Designing a nanobody against a TfoX/Sxy family protein

The starting design is a 112-residue nanobody set against a largely helical face of a TfoX/Sxy family protein from Pokkaliibacter, possibly a single domain of it.

Target: MALLPNLGPKSAALLAAIGITQAEQIAELGAVGVYHRLEQAGMKVSLNLLWAMAAGLQQRHWTALTASEKARLLMELEEWREWQRMSHAAADSGDT

Starting binder: EVQLVESGGGLVQAGGSLRLSCVASGIIHYSRLHAWYRQPPGNERDWVATIAEGTTLIADSVKGRFTVSRDNAKNTLYLQMNSLEPEDTATYYCWDSRSRIWGQGTLVTVSS

Co-folded model of the target and the binder:
Amino acid sequence: MALLPNLGPKSAALLAAIGITQAEQIAELGAVGVYHRLEQAGMKVSLNLLWAMAAGLQQRHWTALTASEKARLLMELEEWREWQRMSHAAADSGDT
Amino acid sequence: EVQLVESGGGLVQAGGSLRLSCVASGIIHYSRLHAWYRQPPGNERDWVATIAEGTTLIADSVKGRFTVSRDNAKNTLYLQMNSLEPEDTATYYCWDSRSRIWGQGTLVTVSS
């Protein structure tokens, strides 16, 4: 069951472990959102998976992503990480 | 809060080299991503380089000529620019992902 271009069975298994089994779920969250969820679940994932999902959503080979596109994806990932960190810090302050 | 101060710009002849510095005040090691951008005269700001944990990315237009590095102990981001060309003329800015602020920029002028 191929979720997207560029994704193999190992990637599909990791995604299934967090409840992502359809390409539409990846498209809705975006490659960066899905990658961040894998991180939060403690999965050992490489940035190659991020490239693969981002390119696959556009029906491109992952090797076709430019350095500029990769830099944008990393900036988005930092936004997700910062958002999560800020949310966690706010919850801790409110609880104590 | 983090504040960013770029330095190292100036006038240089084509083929020359410059090293730009971006010194951050405040706590920089919470940020995982820093970047260099440049704004040529009369144009929009263009991405140049990114350094993040585990990776560096360089724009194709300067790949092989520019390098980015970071010294976390000094809260300093560097851009080493070699084999400079007139089209590299621009104001260079650093960017910190956590603070989401820009520095004031440092002007690099490359004469032919």
């Amino acid at each position: 069951m191929a979720l997207l271009p560029n994704l193999g069975p190992k990637s599909a298994a990791l995604l299934a472990a967090i409840g992502i089994t359809q390409a539409e779920q990846i498209a809705e969250l975006g490659a960066v959102g899905v990658y961040h969820r894998l991180e939060q679940a403690g999965m050992k994932v490489s940035l190659n998976l991020l490239w693969a999902m981002a390119a696959g959503l556009q029906q491109r080979h992952w090797t076709a992503l430019t350095a500029s596109e990769k830099a944008r994806l990393l900036m988005e990932l930092e936004e997700w990480r910062e958002w999560q960190r800020m949310s966690h810090a706010a919850a801790d302050s409110g609880d104590t | 809060e983090v504040q960013l101060v770029e330095s190292g710009g100036g006038l240089v002849q084509a083929g020359g080299s410059l090293r730009l510095s971006c010194v951050a005040s405040g706590i920089i090691h919470y940020s995982r991503l820093h970047a260099w951008y440049r704004q040529p005269p009369g144009n929009e700001r263009d991405w140049v380089a990114t350094i993040a944990e585990g990776t560096t990315l360089i724009a194709d237009s300067v790949k092989g000529r520019f390098t980015v590095s970071r010294d976390n102990a000094k809260n300093t981001l560097y851009l080493q620019m070699n084999s400079l060309e007139p089209e590299d003329t621009a104001t260079y800015y650093c960017w910190d992902s956590r603070s989401r602020i820009w520095g004031q920029g440092t002007l690099v002028t490359v004469s032919s």

All structures and binding outcomes here are computed, and none is backed by experiment. Numbering is sequential along each chain, not by an antibody scheme.

The binder's framework W47 rests on target A67, S68 and A71. In CDR2, T55 meets target L47, and L57 meets K70 and A71. In CDR1, L33 lies against target L74, M75 and E78, and R32 against the like-charged R81. In CDR3, W95 contacts target M75 and S97 contacts E78, while R98 forms a salt bridge with E82, near R85, and R100 forms one with E79. Each variant changes the incumbent, the best binder so far, initially this one.

Is the W95→V, R100→Q variant predicted to bind worse than the incumbent?

Result: Yes, much worse. It cannot be placed reliably on the target. Valine probably falls short of target M75, and neutral glutamine cannot keep the salt bridge to E79. Either could be responsible.

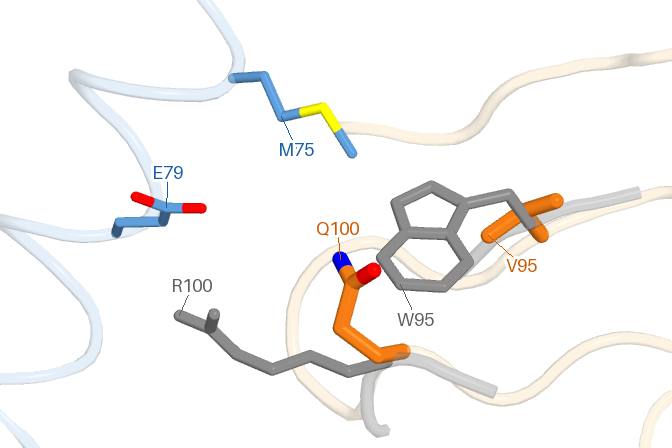
W95→V and R100→Q beside target M75 and E79, with old side chains gray, new ones orange and target residues blue. Here and below, any dashes link polar atoms that lie close in one sampled model; some don't hold up in repeat predictions, and the text doesn't count them.

What is the likely effect of A52→L with S97→L?

Result: Likely a gain in binding. Position 52 in CDR2, previously without steady contact, now reaches target L74 and E78. L97 keeps E78 and adds M75 and E79, and binder L57 picks up target L74. The leucines plausibly bury more nonpolar surface, including the glutamates' carbon stems. Binder R98 loses both its bridge to target E82 and its proximity to R85. This variant becomes the incumbent.

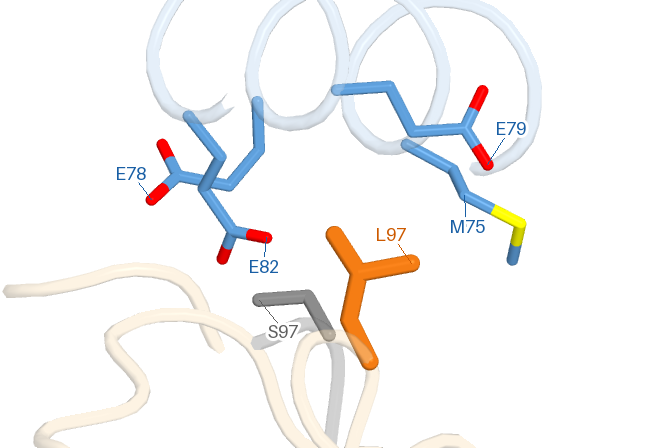
S97→L with target M75, E78, E79 and E82.

Would S31→G with R100→K be expected to help or hurt the interaction?

Result: Help. G31 in CDR1 grazes target E82, where serine had no steady contact. K100 keeps the bridge to target E79, and binder R98 regains its bridge to E82. Glycine's flexibility or lysine's slimmer tip may let the loops settle, but their contributions cannot be separated. Both join the incumbent.

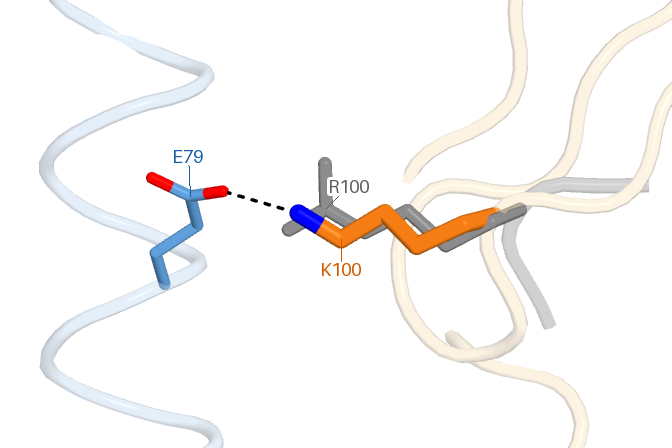
R100→K with target E79.

With R32→K and K100→R, would the modelled complex be more or less stable?

Result: Much less stable. In the incumbent, R32 lies against target E78, near R85. Lysine loses that packing but stays near the like charge. R100 still bridges to target E79, yet binder R98 lets go of E82. Preserving charge is evidently not enough.

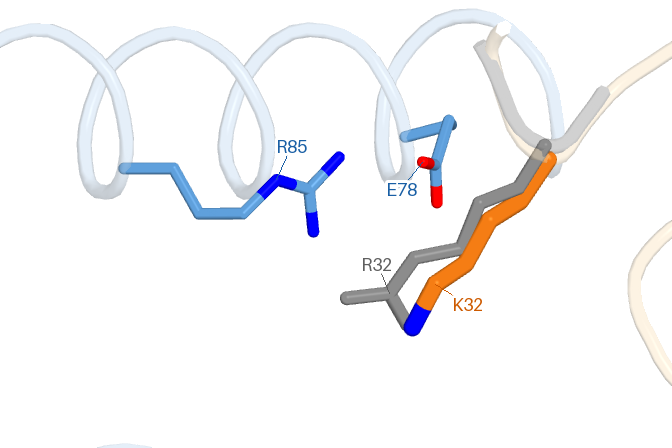
R32→K with target E78 and R85.

Should we expect L52→Q with I58→P to leave binding intact, or change it?

Result: Expect a large change for the worse, with no dependable binding position. Glutamine puts a polar group where leucine covered target L74 and E78. I58 only brushed target A67, but proline could distort CDR2.

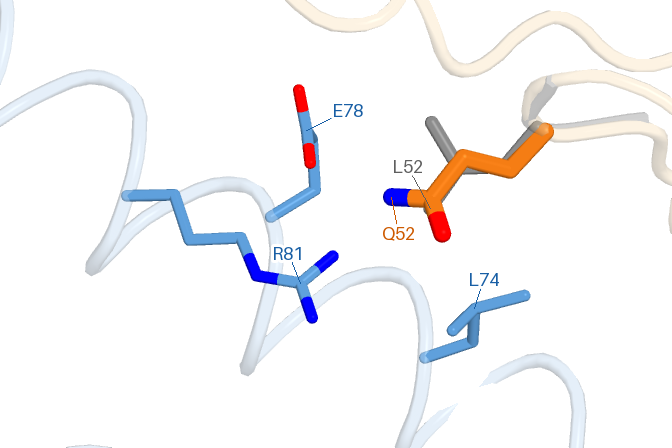
L52→Q, laid onto the earlier design's pose, with target L74, E78 and R81.

Does R32→M with L57→P raise predicted binding?

Result: It doesn't; it lowers it sharply, and the binder's placement becomes uncertain. Methionine removes a positive charge beside target E78. Proline replaces the leucine resting on K70 and A71 and removes a backbone hydrogen-bond donor, which may unsettle CDR2.

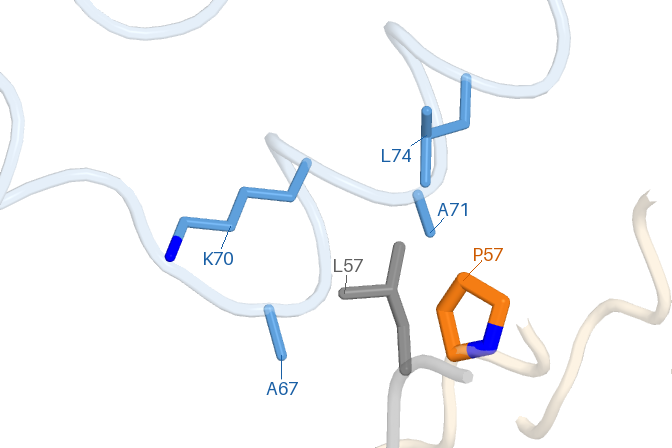
L57→P with target A67, K70, A71 and L74.

Is the L33→D, R98→K variant a worse predicted binder than the incumbent?

Result: Yes, far worse, and no convincing complex emerges. Aspartate brings negative charge to greasy target L74 and M75, beside acidic E78. That looks more damaging than shortening the side chain that bridges to E82, though neither change is tested alone.

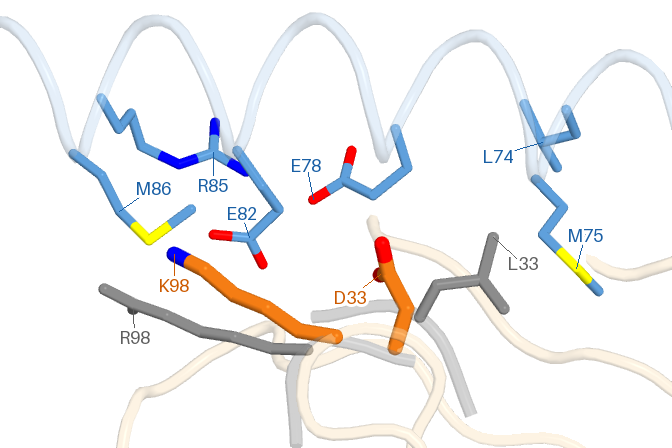
L33→D and R98→K, laid onto the earlier design's pose, with target L74, M75, E78, E82, R85 and M86.

What is the likely effect of H34→L with T55→I?

Result: Likely a loss in binding. Position 34 in CDR1 has no steady target contact either way, and isoleucine meets target L47 as threonine did. Binder R32 is no longer close to target R85. These contacts do not explain the loss.

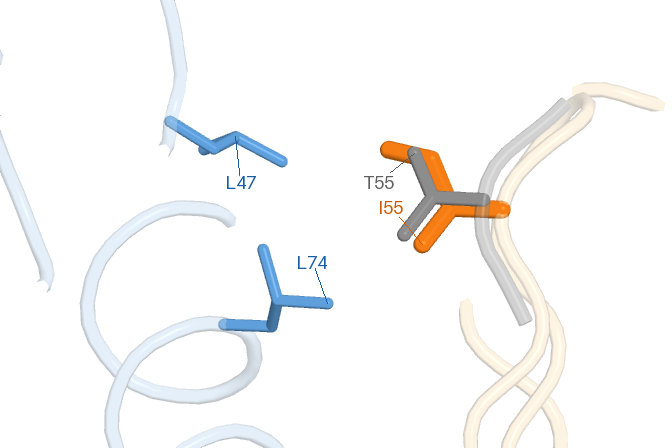
T55→I with target L47 and L74.

Would R98→A with K100→N help or hurt the predicted interaction?

Result: Hurt, badly. Alanine only skims target E82 and asparagine loses E79, so both CDR3 salt bridges disappear. Binder R32 now rests on and bridges to target E82, apparently without making up the difference.

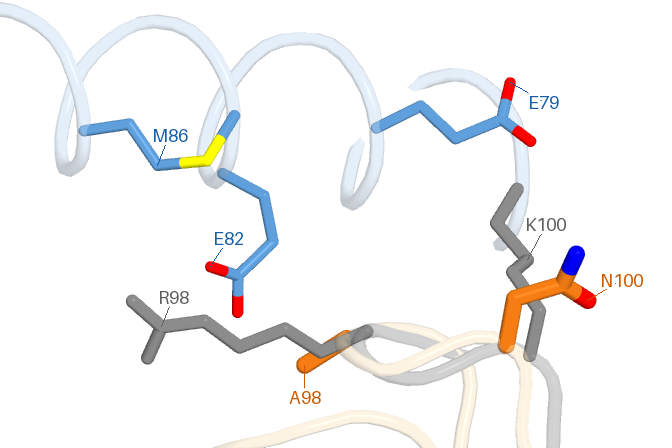
R98→A and K100→N with target E79, E82 and M86.

If T55→I and L57→F went in, would the computed complex be more or less stable?

Result: Far less stable. Phenylalanine keeps target K70 and A71 and adds W51, A67 and L74, while I55 makes only glancing contact with L47 and L74. The ring may crowd its neighbor; broader contact need not mean a better fit.

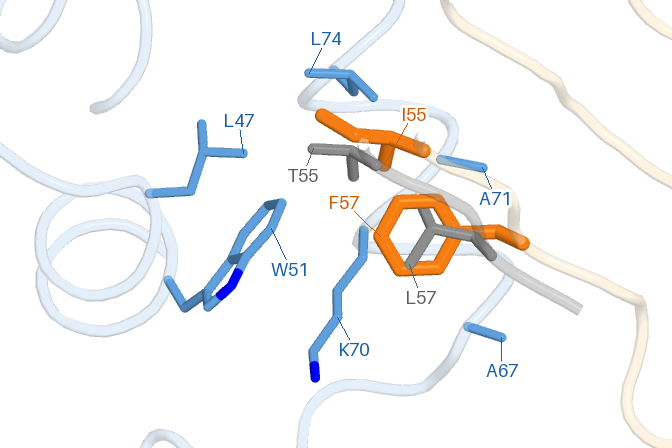
L57→F and T55→I with target L47, W51, A67, K70, A71 and L74.

Should we expect R32→D with K100→H to preserve binding, or alter it?

Result: Expect it to alter it, greatly for the worse. Neither new residue holds a steady contact. Aspartate is probably repelled by target E78, despite nearby R85, and histidine, shorter and mostly neutral, gives up the bridge to E79.

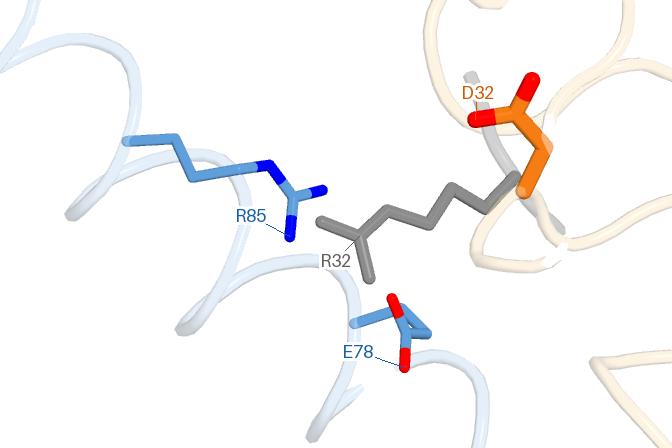
R32→D with target E78 and R85.

Does R32→F with L33→V raise modelled binding?

Result: It doesn't; binding drops steeply, with no trustworthy placement. Phenylalanine offers target E78 no opposite charge, and valine may be too short to span L74, M75 and E78 as leucine did.

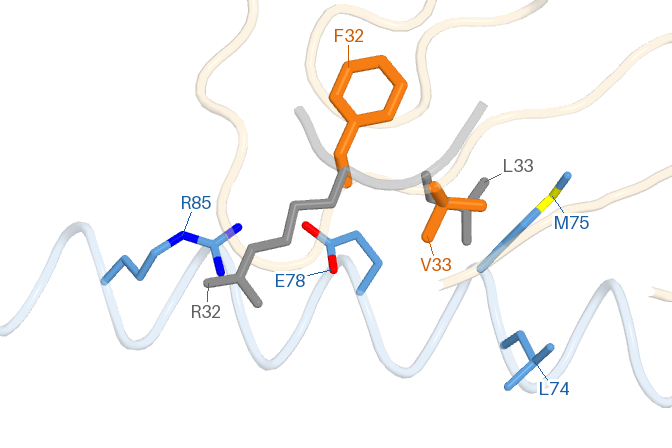
R32→F and L33→V with target L74, M75, E78 and R85.

Is the R32→I, L52→D variant expected to bind worse than the incumbent?

Result: Yes, by a wide margin, and its position is unresolved. Both original residues lay against target E78. Removing a positive charge there and adding a negative one probably creates repulsion, and aspartate is a poor partner for target L74.

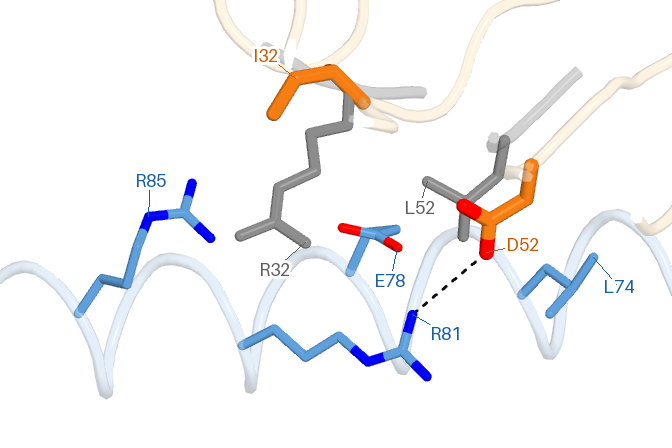
L52→D and R32→I with target L74, E78, R81 and R85.

What is the likely effect of I58→R with W95→F?

Result: Likely a large loss in binding, with no well-defined complex. Phenylalanine stays aromatic but may cover target M75 less fully. I58 had only slight contact with target A67, so any harm from arginine could be indirect.

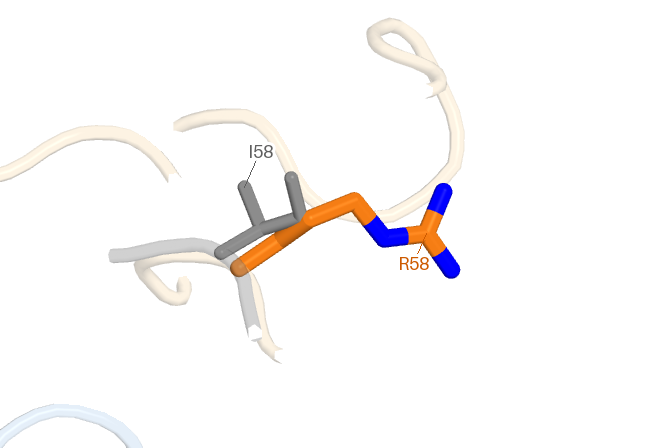
I58→R, with no target residue close enough to be drawn.

Would Y30→A with T55→I be predicted to help or hurt?

Result: Hurt, severely. Neither residue at 30 steadily contacts the target, I55 still meets target L47, and binder R32 again leaves the vicinity of target R85. The contacts offer no explanation, though tyrosine might support CDR1's shape.

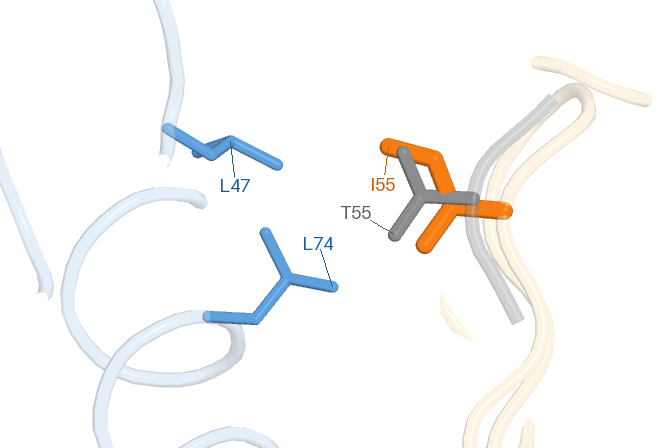
T55→I beside target L47 and L74.

Would G31→V with L52→F make the predicted complex more or less stable?

Result: Much less stable. Valine loses glycine's light touch on target E82. Phenylalanine keeps target L74 but trades E78 for L77, and binder E53 gains a salt bridge to target R81. The added bulk may shift the loops unfavorably despite that bridge.

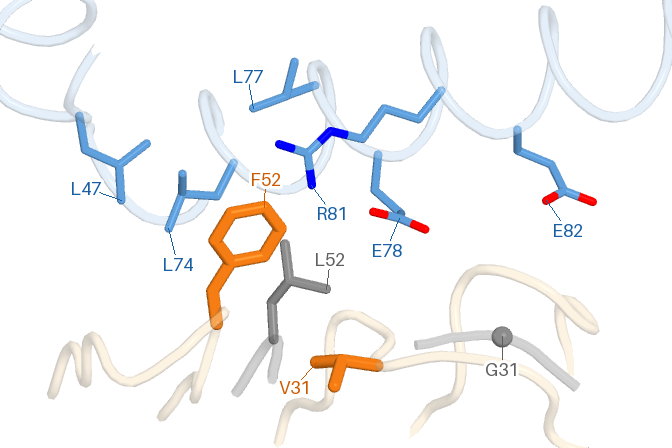
L52→F and G31→V with target L47, L74, L77, E78, R81 and E82.

The best design overall carries S31→G, A52→L, S97→L and R100→K. It is predicted to bind far better than the start, with moderate confidence in its interface.

Final binder: EVQLVESGGGLVQAGGSLRLSCVASGIIHYGRLHAWYRQPPGNERDWVATILEGTTLIADSVKGRFTVSRDNAKNTLYLQMNSLEPEDTATYYCWDLRSKIWGQGTLVTVSS

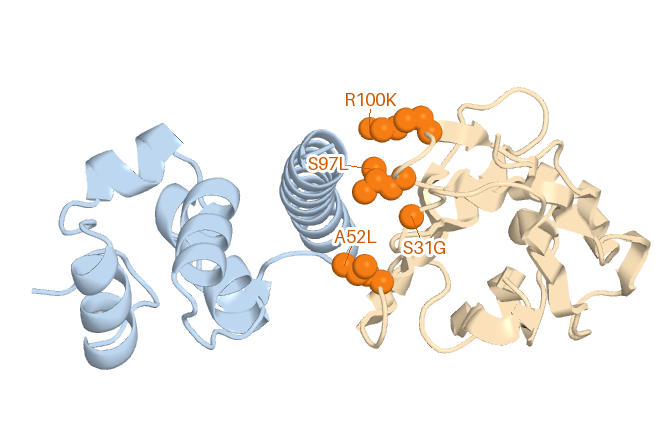
The final complex, target pale blue and binder pale orange, with side chains that differ from the start as orange spheres.

Because every change comes paired with another, preferences at single positions are inferences. The predictions favor nonpolar cover for target L74, M75 and the stem of E78, supplied by binder leucines at 33, 52 and 97 and tryptophan at 95. Binder W47 and L57 extend that cover toward target A71, with T55 against L47. They also favor long, positive side chains facing the target's glutamates: R32 at E78, R98 at E82 and K100 at E79, with a small glycine at 31.

The predictions argue against acidic residues at binder positions 32, 33 and 52, neutral ones at 32, 98 and 100, and smaller ones at 33 and 95. They also discourage proline in CDR2, phenylalanine at 52 or 57, and isoleucine at 55.